# A nanobody against the antidote protein VapI

Our target is the plasmid maintenance system antidote protein VapI from Lachnospiraceae, which contains an XRE-type helix-turn-helix domain.

Target sequence: MKNIIKEETLGQRIKAARIRMGMTQEQLAEVMCIPKSTISAYENDKVDIKGSVLVELSKHLDTTPNYLLGLEGKEEDAYLKEINSLLAKITNIKIRRILKTQIEALVK

Starting nanobody, numbered sequentially along the chain like the target: QVQLQESGGGLVQPGGSLRLSCAASGRTDNIEAGSWFRQAPGKEREFVAVAILDTGRLFYADSVQGRFTVSRDDAKNTVYLQMNSLKPEDTAVYYCAILRSDDYGPETWYWGQGTQVTVSS

Computed backbone of the complex, before any changes:
Amino acid sequence: MKNIIKEETLGQRIKAARIRMGMTQEQLAEVMCIPKSTISAYENDKVDIKGSVLVELSKHLDTTPNYLLGLEGKEEDAYLKEINSLLAKITNIKIRRILKTQIEALVK
Amino acid sequence: QVQLQESGGGLVQPGGSLRLSCAASGRTDNIEAGSWFRQAPGKEREFVAVAILDTGRLFYADSVQGRFTVSRDDAKNTVYLQMNSLKPEDTAVYYCAILRSDDYGPETWYWGQGTQVTVSS
Repeated sequence: MKNIIKEETLGQRIKAARIRMGMTQEQLAEVMCIPKSTISAYENDKVDIKGSVLVELSKHLDTTPNYLLGLEGKEEDAYLKEINSLLAKITNIKIRRILKTQIEALVK
Repeated sequence: QVQLQESGGGLVQPGGSLRLSCAASGRTDNIEAGSWFRQAPGKEREFVAVAILDTGRLFYADSVQGRFTVSRDDAKNTVYLQMNSLKPEDTAVYYCAILRSDDYGPETWYWGQGTQVTVSS
């Protein structure tokens, strides 16, 4: 039984990301070139957010649209994120195949 | 105006524990978040932990996850940082920060003066 807290809303995730960046609503509004009242409406789930706005929010908040939408499931694992970044830098196909085989063996 | 006073810093051995306190005074209504940041010599200030009051959510930097716990005592207008399993890399000046909103809109971050934490043999 793991549901000890309510699932967060899109607006709550935007607010949390903004606060982690040490920003006020006014500061976020300034970088987004929109009114502060619009940021407040987004964070309080008062209005739907267009996809283009969500992408821009993600850039300024150093996060992803998928995180804000709640679609990145268990992205609690920052270590996995770091490993994926390292793997993306490996372009040699033979090396990638070897790593895949090794990872498959460990998963079992 | 909000004034923040950090306390609880000091010198501790690796593996030790410290508890930092941040007492808020002045206009302490409408606090939205209580947060901790730190700055080591020659480095930029970095996020450590935050408690977001309206959701009850706690967030931690990856480097302190599982070792540090942020909490608060509303009756005392105080935010705490419990630091366990301290490492030399945790040596820094620790700053308390509080996000406060006015009834009519503007948010302001208030910062304390900092308290030194030193982890060494």

Every structure and every effect on binding here is computed rather than measured.

## CDR2 and the target's A16

We begin with F to H at position 59, in the binder's CDR2. The starting design has no reliable pose, so we cannot say what F59 touches. The calculation strongly favors this substitution, and it becomes our baseline, the best design so far. H59 hydrogen-bonds to the target's E8 and rests against A16. A ring that can donate a hydrogen bond, as phenylalanine's cannot, probably helps settle the loop.

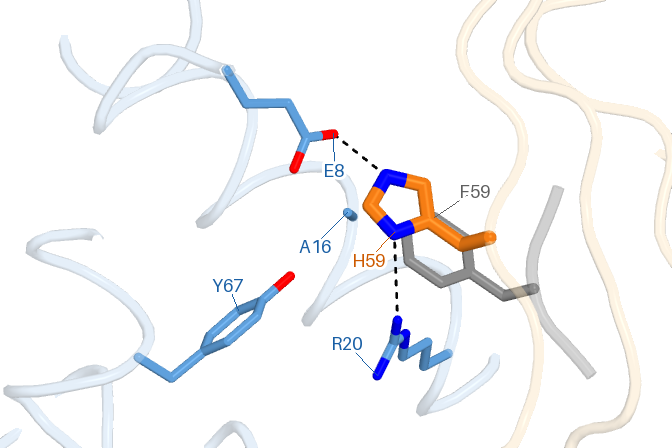
F to H at position 59 near target E8, A16 and R20, with the old side chain gray, the new one orange and target residues blue. Throughout, dashed lines are the polar contacts of just the one model drawn; some don't hold up in repeat predictions, and the text doesn't count them.

Next comes I to Y at position 52, where the isoleucine lies against the target's helical A16 and I19. This is predicted to be harmful. Tyrosine keeps those partners and adds K15, but binder residues T55, R57 and H59 each lose a contact. The larger ring seems to displace the rest of CDR2.

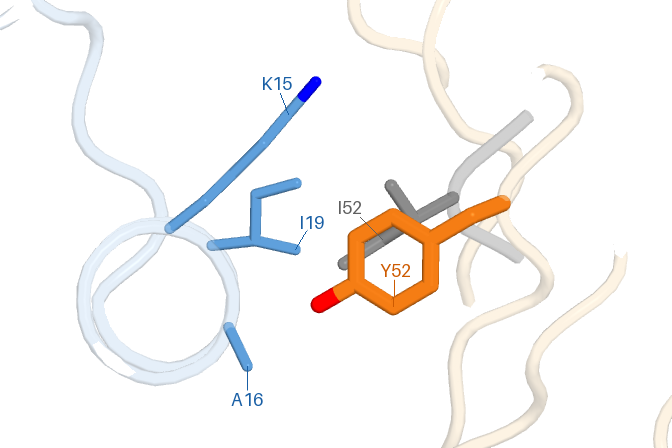
I to Y at position 52, beside target K15, A16 and I19.

## The loops around K15, R18 and I19

Now we combine E to Q at position 32, E to H at position 107 and W to Q at position 109. In CDR1, E32 forms a salt bridge with the target's K15. In CDR3, E107 forms one with R18, while W109 covers I19, G22 and M23. The combination is predicted to be severely damaging, and no dependable pose remains. Losing both negative charges and a large aromatic surface could explain that, though we cannot apportion the blame.

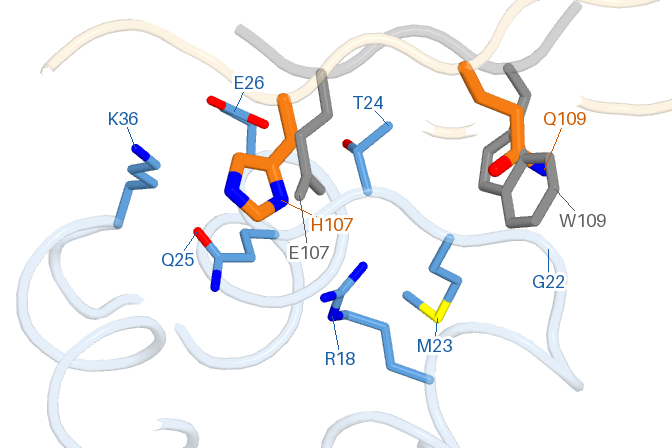
E to H at position 107 and W to Q at position 109, near target R18, G22, M23 and Q25.

Our next step joins D to E at position 54, T to L at position 55 and L to N at position 99. D54 pairs with the target's K15, T55 leans on Q12, and L99, in CDR3, meets I19. The calculation strongly disfavors the set, and the binder has no clear placement. Any of the three might be responsible.

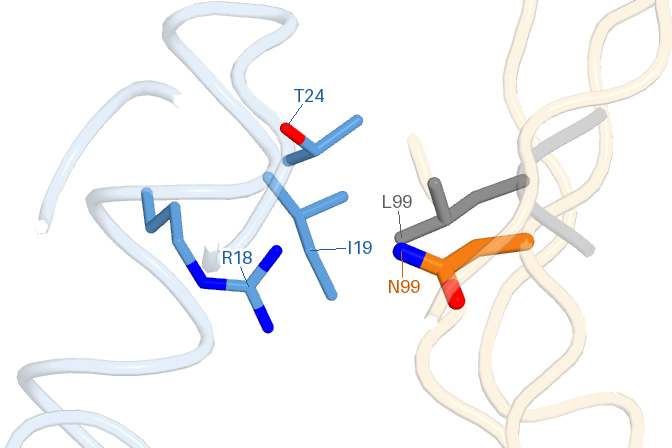
L to N at position 99, near target R18, I19 and T24.

What about L to N at position 99 alone, replacing the leucine that meets the target's I19? It is predicted to be very harmful. Asparagine only grazes R18 and I19, although the binder's E32 gains some packing against K15. An amide is probably a poor partner for isoleucine's hydrocarbon. This substitution could account for much of the previous loss, which leaves its two companions unjudged.

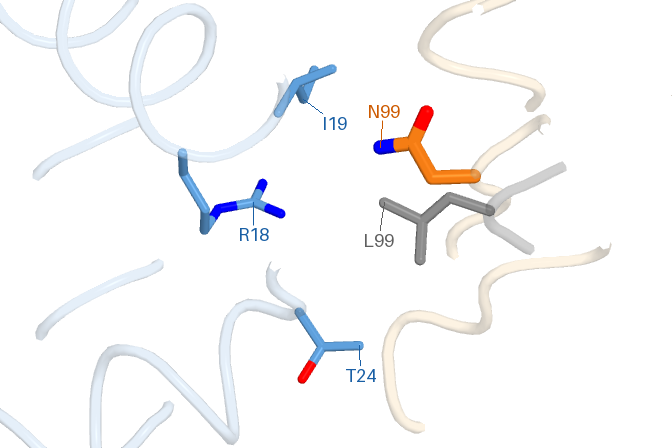
The single substitution L to N at position 99, with target R18, I19 and T24.

The same leucine, against the same I19, now goes from L to F at position 99. Heavy damage is predicted, with no trustworthy pose. Phenylalanine is hydrophobic too, so the site apparently asks for leucine's size and shape as well as its nonpolar character.

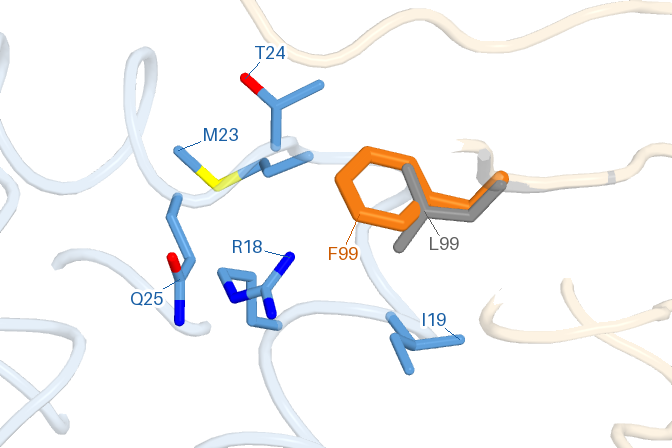
L to F at position 99, laid onto the earlier design's pose near target R18, I19 and M23.

Here we take I to R at position 52, G to R at position 105 and T to G at position 108. I52 sits on the target's A16 and I19, the backbone of G105 hydrogen-bonds to K36, and T108 just brushes T24. This trio is strongly disfavored by the calculation, and its pose is unresolved. Arginines near the target's K15 and K36 may be repelled, but no substitution is isolated here.

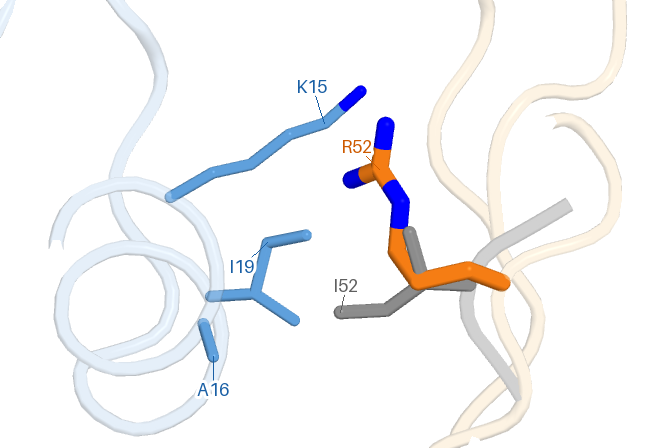
I to R at position 52, laid onto the earlier design's pose beside target K15, A16 and I19.

## Positions 55, 59 and 109

Consider T to Y at position 55, where the CDR2 threonine contacts the target's Q12. The substitution is predicted to be harmless, with essentially no gain, so the baseline stays. Tyrosine reaches E8 as well as Q12 and hydrogen-bonds to the Q12 backbone. There seems to be room for a long side chain, yet extra contacts need not mean a better design.

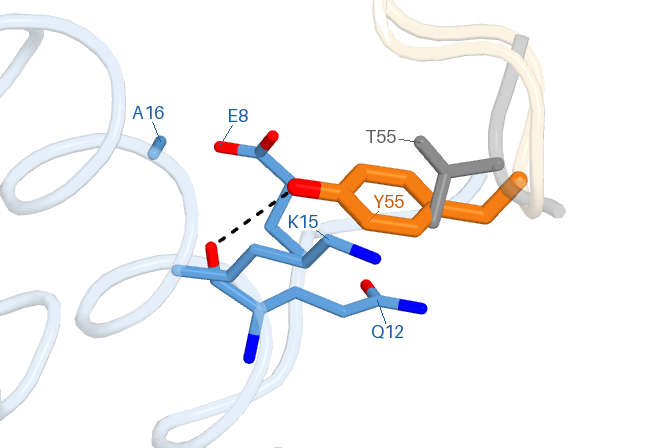
T to Y at position 55, near target E8 and Q12.

We then make T to Q at position 55, H to Q at position 59 and S to A at position 101. T55 touches the target's Q12, H59 engages E8 and A16, and S101 in CDR3 has no lasting partner. The combination is predicted to be advantageous, and all three substitutions enter the baseline. Q55 stays on Q12, A101 remains unengaged, and Q59 hydrogen-bonds to both E8 and R20. The binder's V50 gains contact with R20, while G105 lets go of K36. An amide both donates and accepts hydrogen bonds, which may suit a spot between opposite charges, but this step cannot divide the credit.

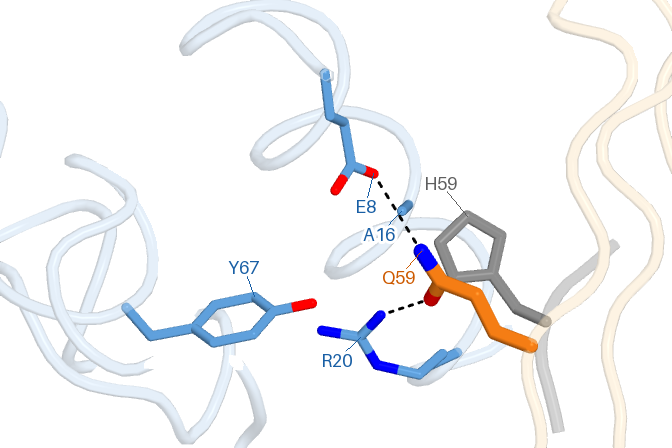
H to Q at position 59, among target E8, A16 and R20.

Over in CDR3, we try W to F at position 109. The tryptophan covers the target's I19, G22 and M23 and hydrogen-bonds to the backbone of G22 and M23. The calculation disfavors the change. Phenylalanine keeps the packing but loses those bonds, and although the binder's P106 settles against E26, V50 and R57 lose contacts. Tryptophan's ring NH probably matters here.

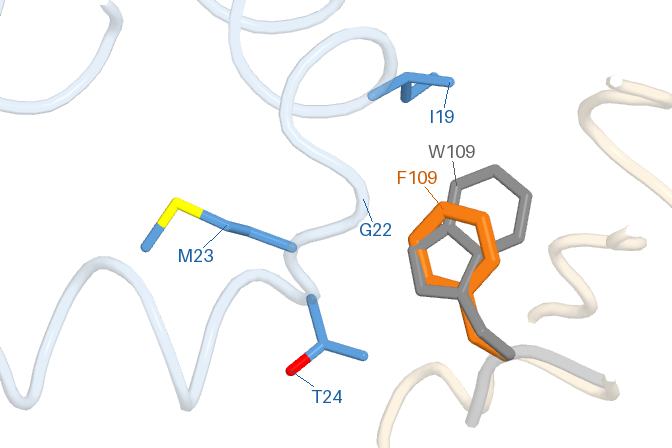
W to F at position 109, over target I19, G22 and M23.

With W to N at position 109, we replace that same ring and its backbone bonds with a small amide. Harm is predicted again. Asparagine hydrogen-bonds to the target's G22 backbone, but the packing disappears, and the binder's V50 leaves I19 and R20. Together, these two steps suggest that tryptophan supplies both a broad surface and a donor.

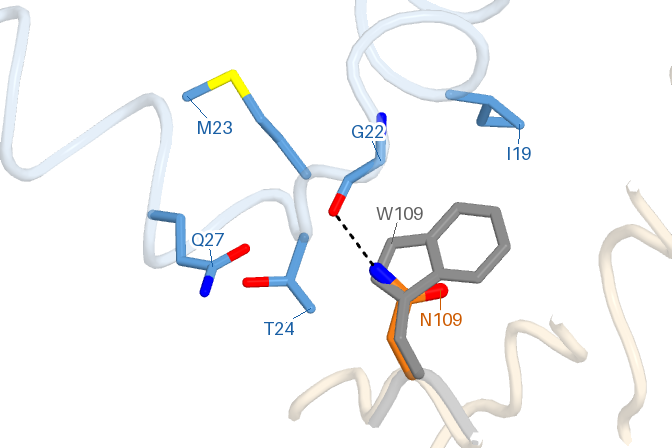
W to N at position 109, near target I19, G22 and M23.

## CDR2 beside Q12

Now take Q to V at position 55, where glutamine lies along the target's Q12. This is predicted to be highly damaging. Valine still touches Q12, but the binder's V50 loses I19 and R20, and R57 loses its hydrogen bond to the K6 backbone. A short, branched side chain may make this version of the loop sit differently.

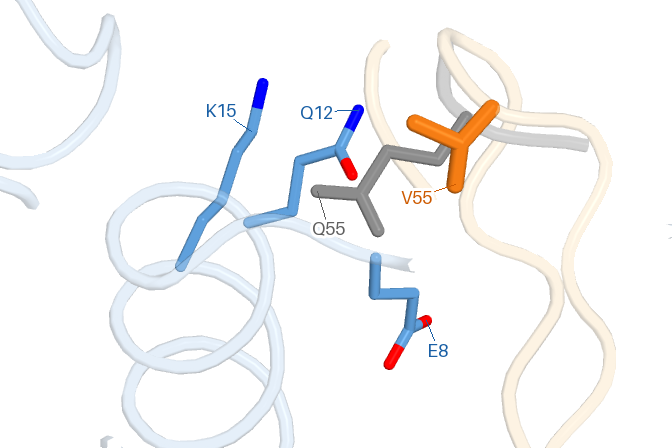
Q to V at position 55, beside target E8, Q12 and K15.

The next step brings Q to N at position 55, Q to F at position 59 and P to T at position 106. Q55 contacts the target's Q12, Q59 bonds to E8 and R20, and P106 in CDR3 skims E26. The calculation disfavors this group. N55 hardly reaches Q12, F59 lies on A16 and R20 without the hydrogen bonds, and T106 grazes K36. The binder's G105 regains K36, while V50 loses its packing. Weaker CDR2 contacts are a plausible cause, though the effects are entangled.

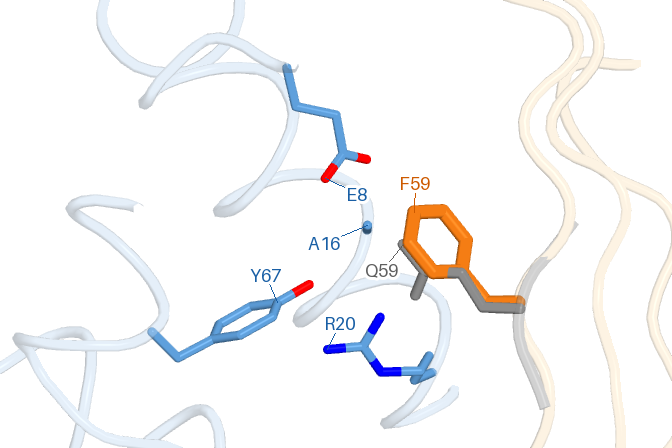
Q to F at position 59, near target E8, A16 and R20.

Q to T at position 55 swaps the glutamine on the target's Q12 for the original residue. The prediction is that this is very harmful. Threonine still meets Q12, but the binder's V50 loses I19 and R20, and R57 trades K6 for A16 and Y67. So Q55 matters in this baseline, perhaps through its reach. Threonine served alongside H59, where tyrosine was no better, so the preference probably depends on the neighbors.

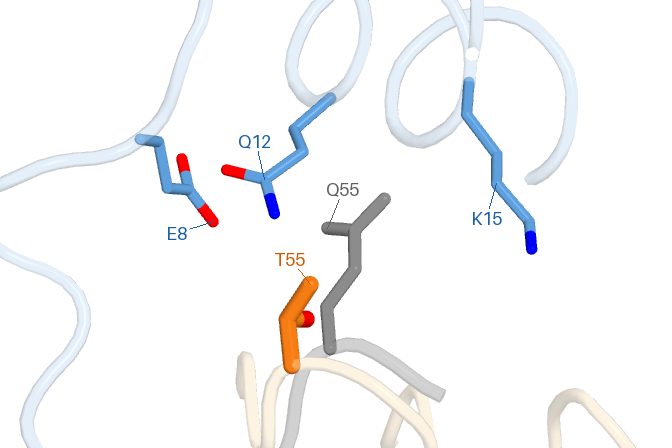
Q to T at position 55, beside target E8, Q12 and K15.

## Across the three loops

We turn to E to Y at position 107. This CDR3 glutamate forms a salt bridge with the target's R18, lies against T24 and Q25, and hydrogen-bonds to the Q25 backbone. The substitution is strongly disfavored by the calculation, leaving no convincing pose. A bulky, neutral ring presumably cannot replace a carboxylate that serves both an arginine and a backbone.

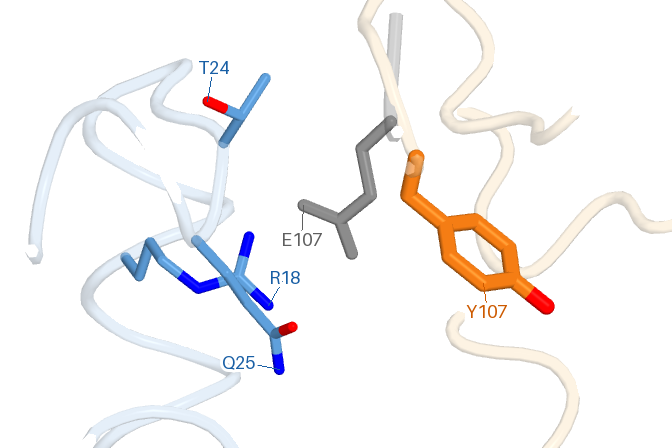
E to Y at position 107, near target R18, T24 and Q25.

In CDR1 comes S to Q at position 35, where serine makes only glancing contact with the target's I19. It is predicted to be severely damaging. Glutamine hydrogen-bonds to the I19 backbone, but the binder's F37 loses R20, V50 loses I19, and R57 shifts from K6 to A16 and Y67. The longer side chain probably crowds the interface.

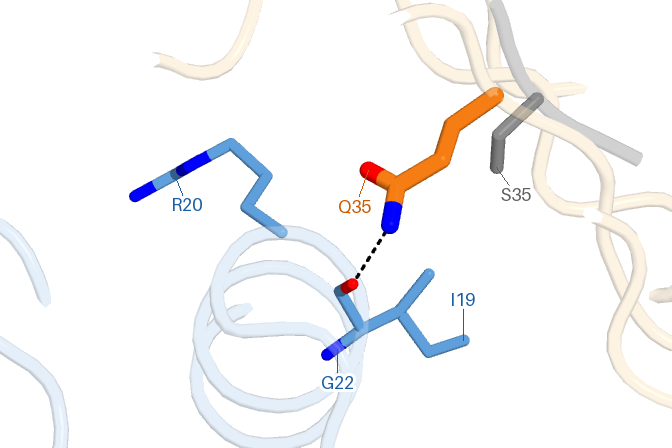
S to Q at position 35, beside target I19, R20 and G22.

Then we have R to Q at position 57 in CDR2. The arginine hydrogen-bonds to the target's K6 backbone and runs alongside E8. This change is predicted to be harmful. Glutamine stays against E8 and bonds to it instead of K6, while the binder's V50 loses R20. Arginine's length and positive charge may better suit this loop, which carries E7 and E8.

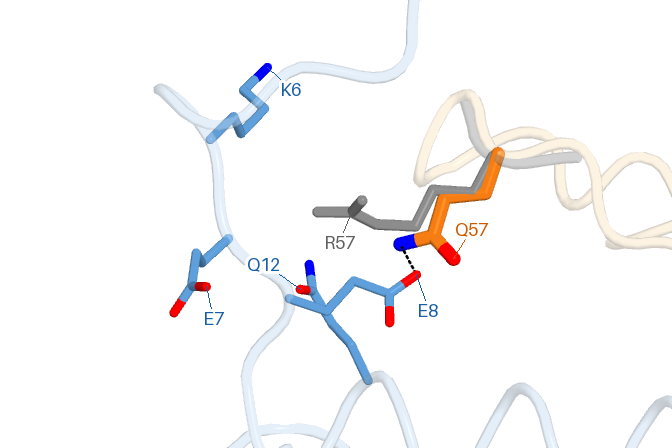
R to Q at position 57, near target K6, E7 and E8.

Back in CDR3, we make P to V at position 106, where proline scarcely meets the target's E26. The substitution is predicted to be helpful and is carried forward. Valine has no persistent target contact, but neighboring G105 recovers its backbone hydrogen bond to K36. Removing proline's constraint may help the loop settle. That bond also appeared earlier with proline present, however, so the contacts only partly explain the gain.

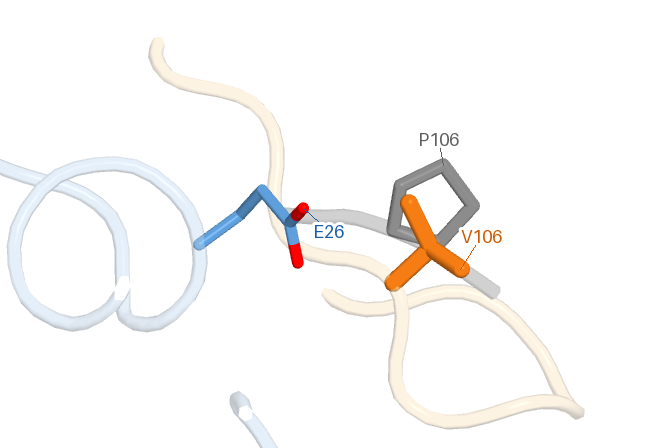
P to V at position 106, shown with target E26.

## The whole interface

The best design overall carries T to Q at position 55, F to Q at position 59, S to A at position 101 and P to V at position 106. The calculation favors it far above the start, with moderate confidence in its interface.

Final sequence: QVQLQESGGGLVQPGGSLRLSCAASGRTDNIEAGSWFRQAPGKEREFVAVAILDQGRLQYADSVQGRFTVSRDDAKNTVYLQMNSLKPEDTAVYYCAILRADDYGVETWYWGQGTQVTVSS

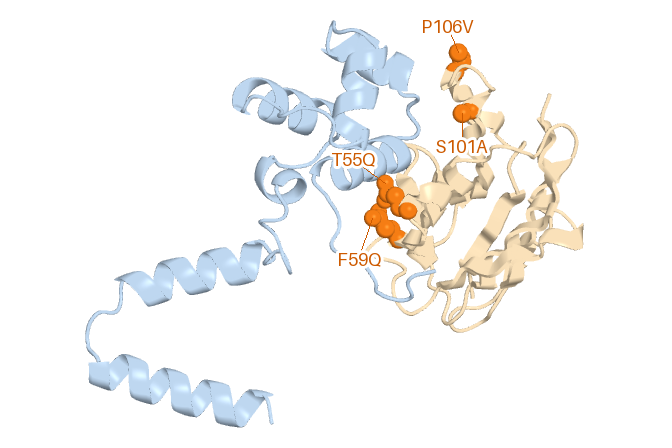
The final complex, with the target pale blue, the binder pale orange and side chains that differ from the start as orange spheres.

So what does this target want? The predictions favor a fitted hydrophobic cover for its I19, supplied by the binder's A33, V50, I52, L99 and W109, with framework F37 and F47 against R20. They favor leucine at 99, isoleucine at 52, and tryptophan at 109, which both packs and bonds to the target's backbone.

Around that center, the model places acidic binder residues against basic target residues: E32 and D54 at K15, and E107 at R18. Only E107 is tested alone. In CDR2, the predictions favor glutamine at 55, which now bonds to the target's Q12 backbone, arginine at 57 for the K6 backbone, and a hydrogen-bonding residue at 59, where glutamine ends up bonded to R20. In CDR3, they prefer valine to proline at 106, beside the G105 backbone that meets the target's K36.

They disfavor added bulk at binder positions 35, 52 and 99, a polar residue at 99, smaller residues at 109, replacing the charged residues at 57 and 107, and short, branched side chains at 55 alongside Q59. Above all, they caution against gaining one new contact at the expense of those around it.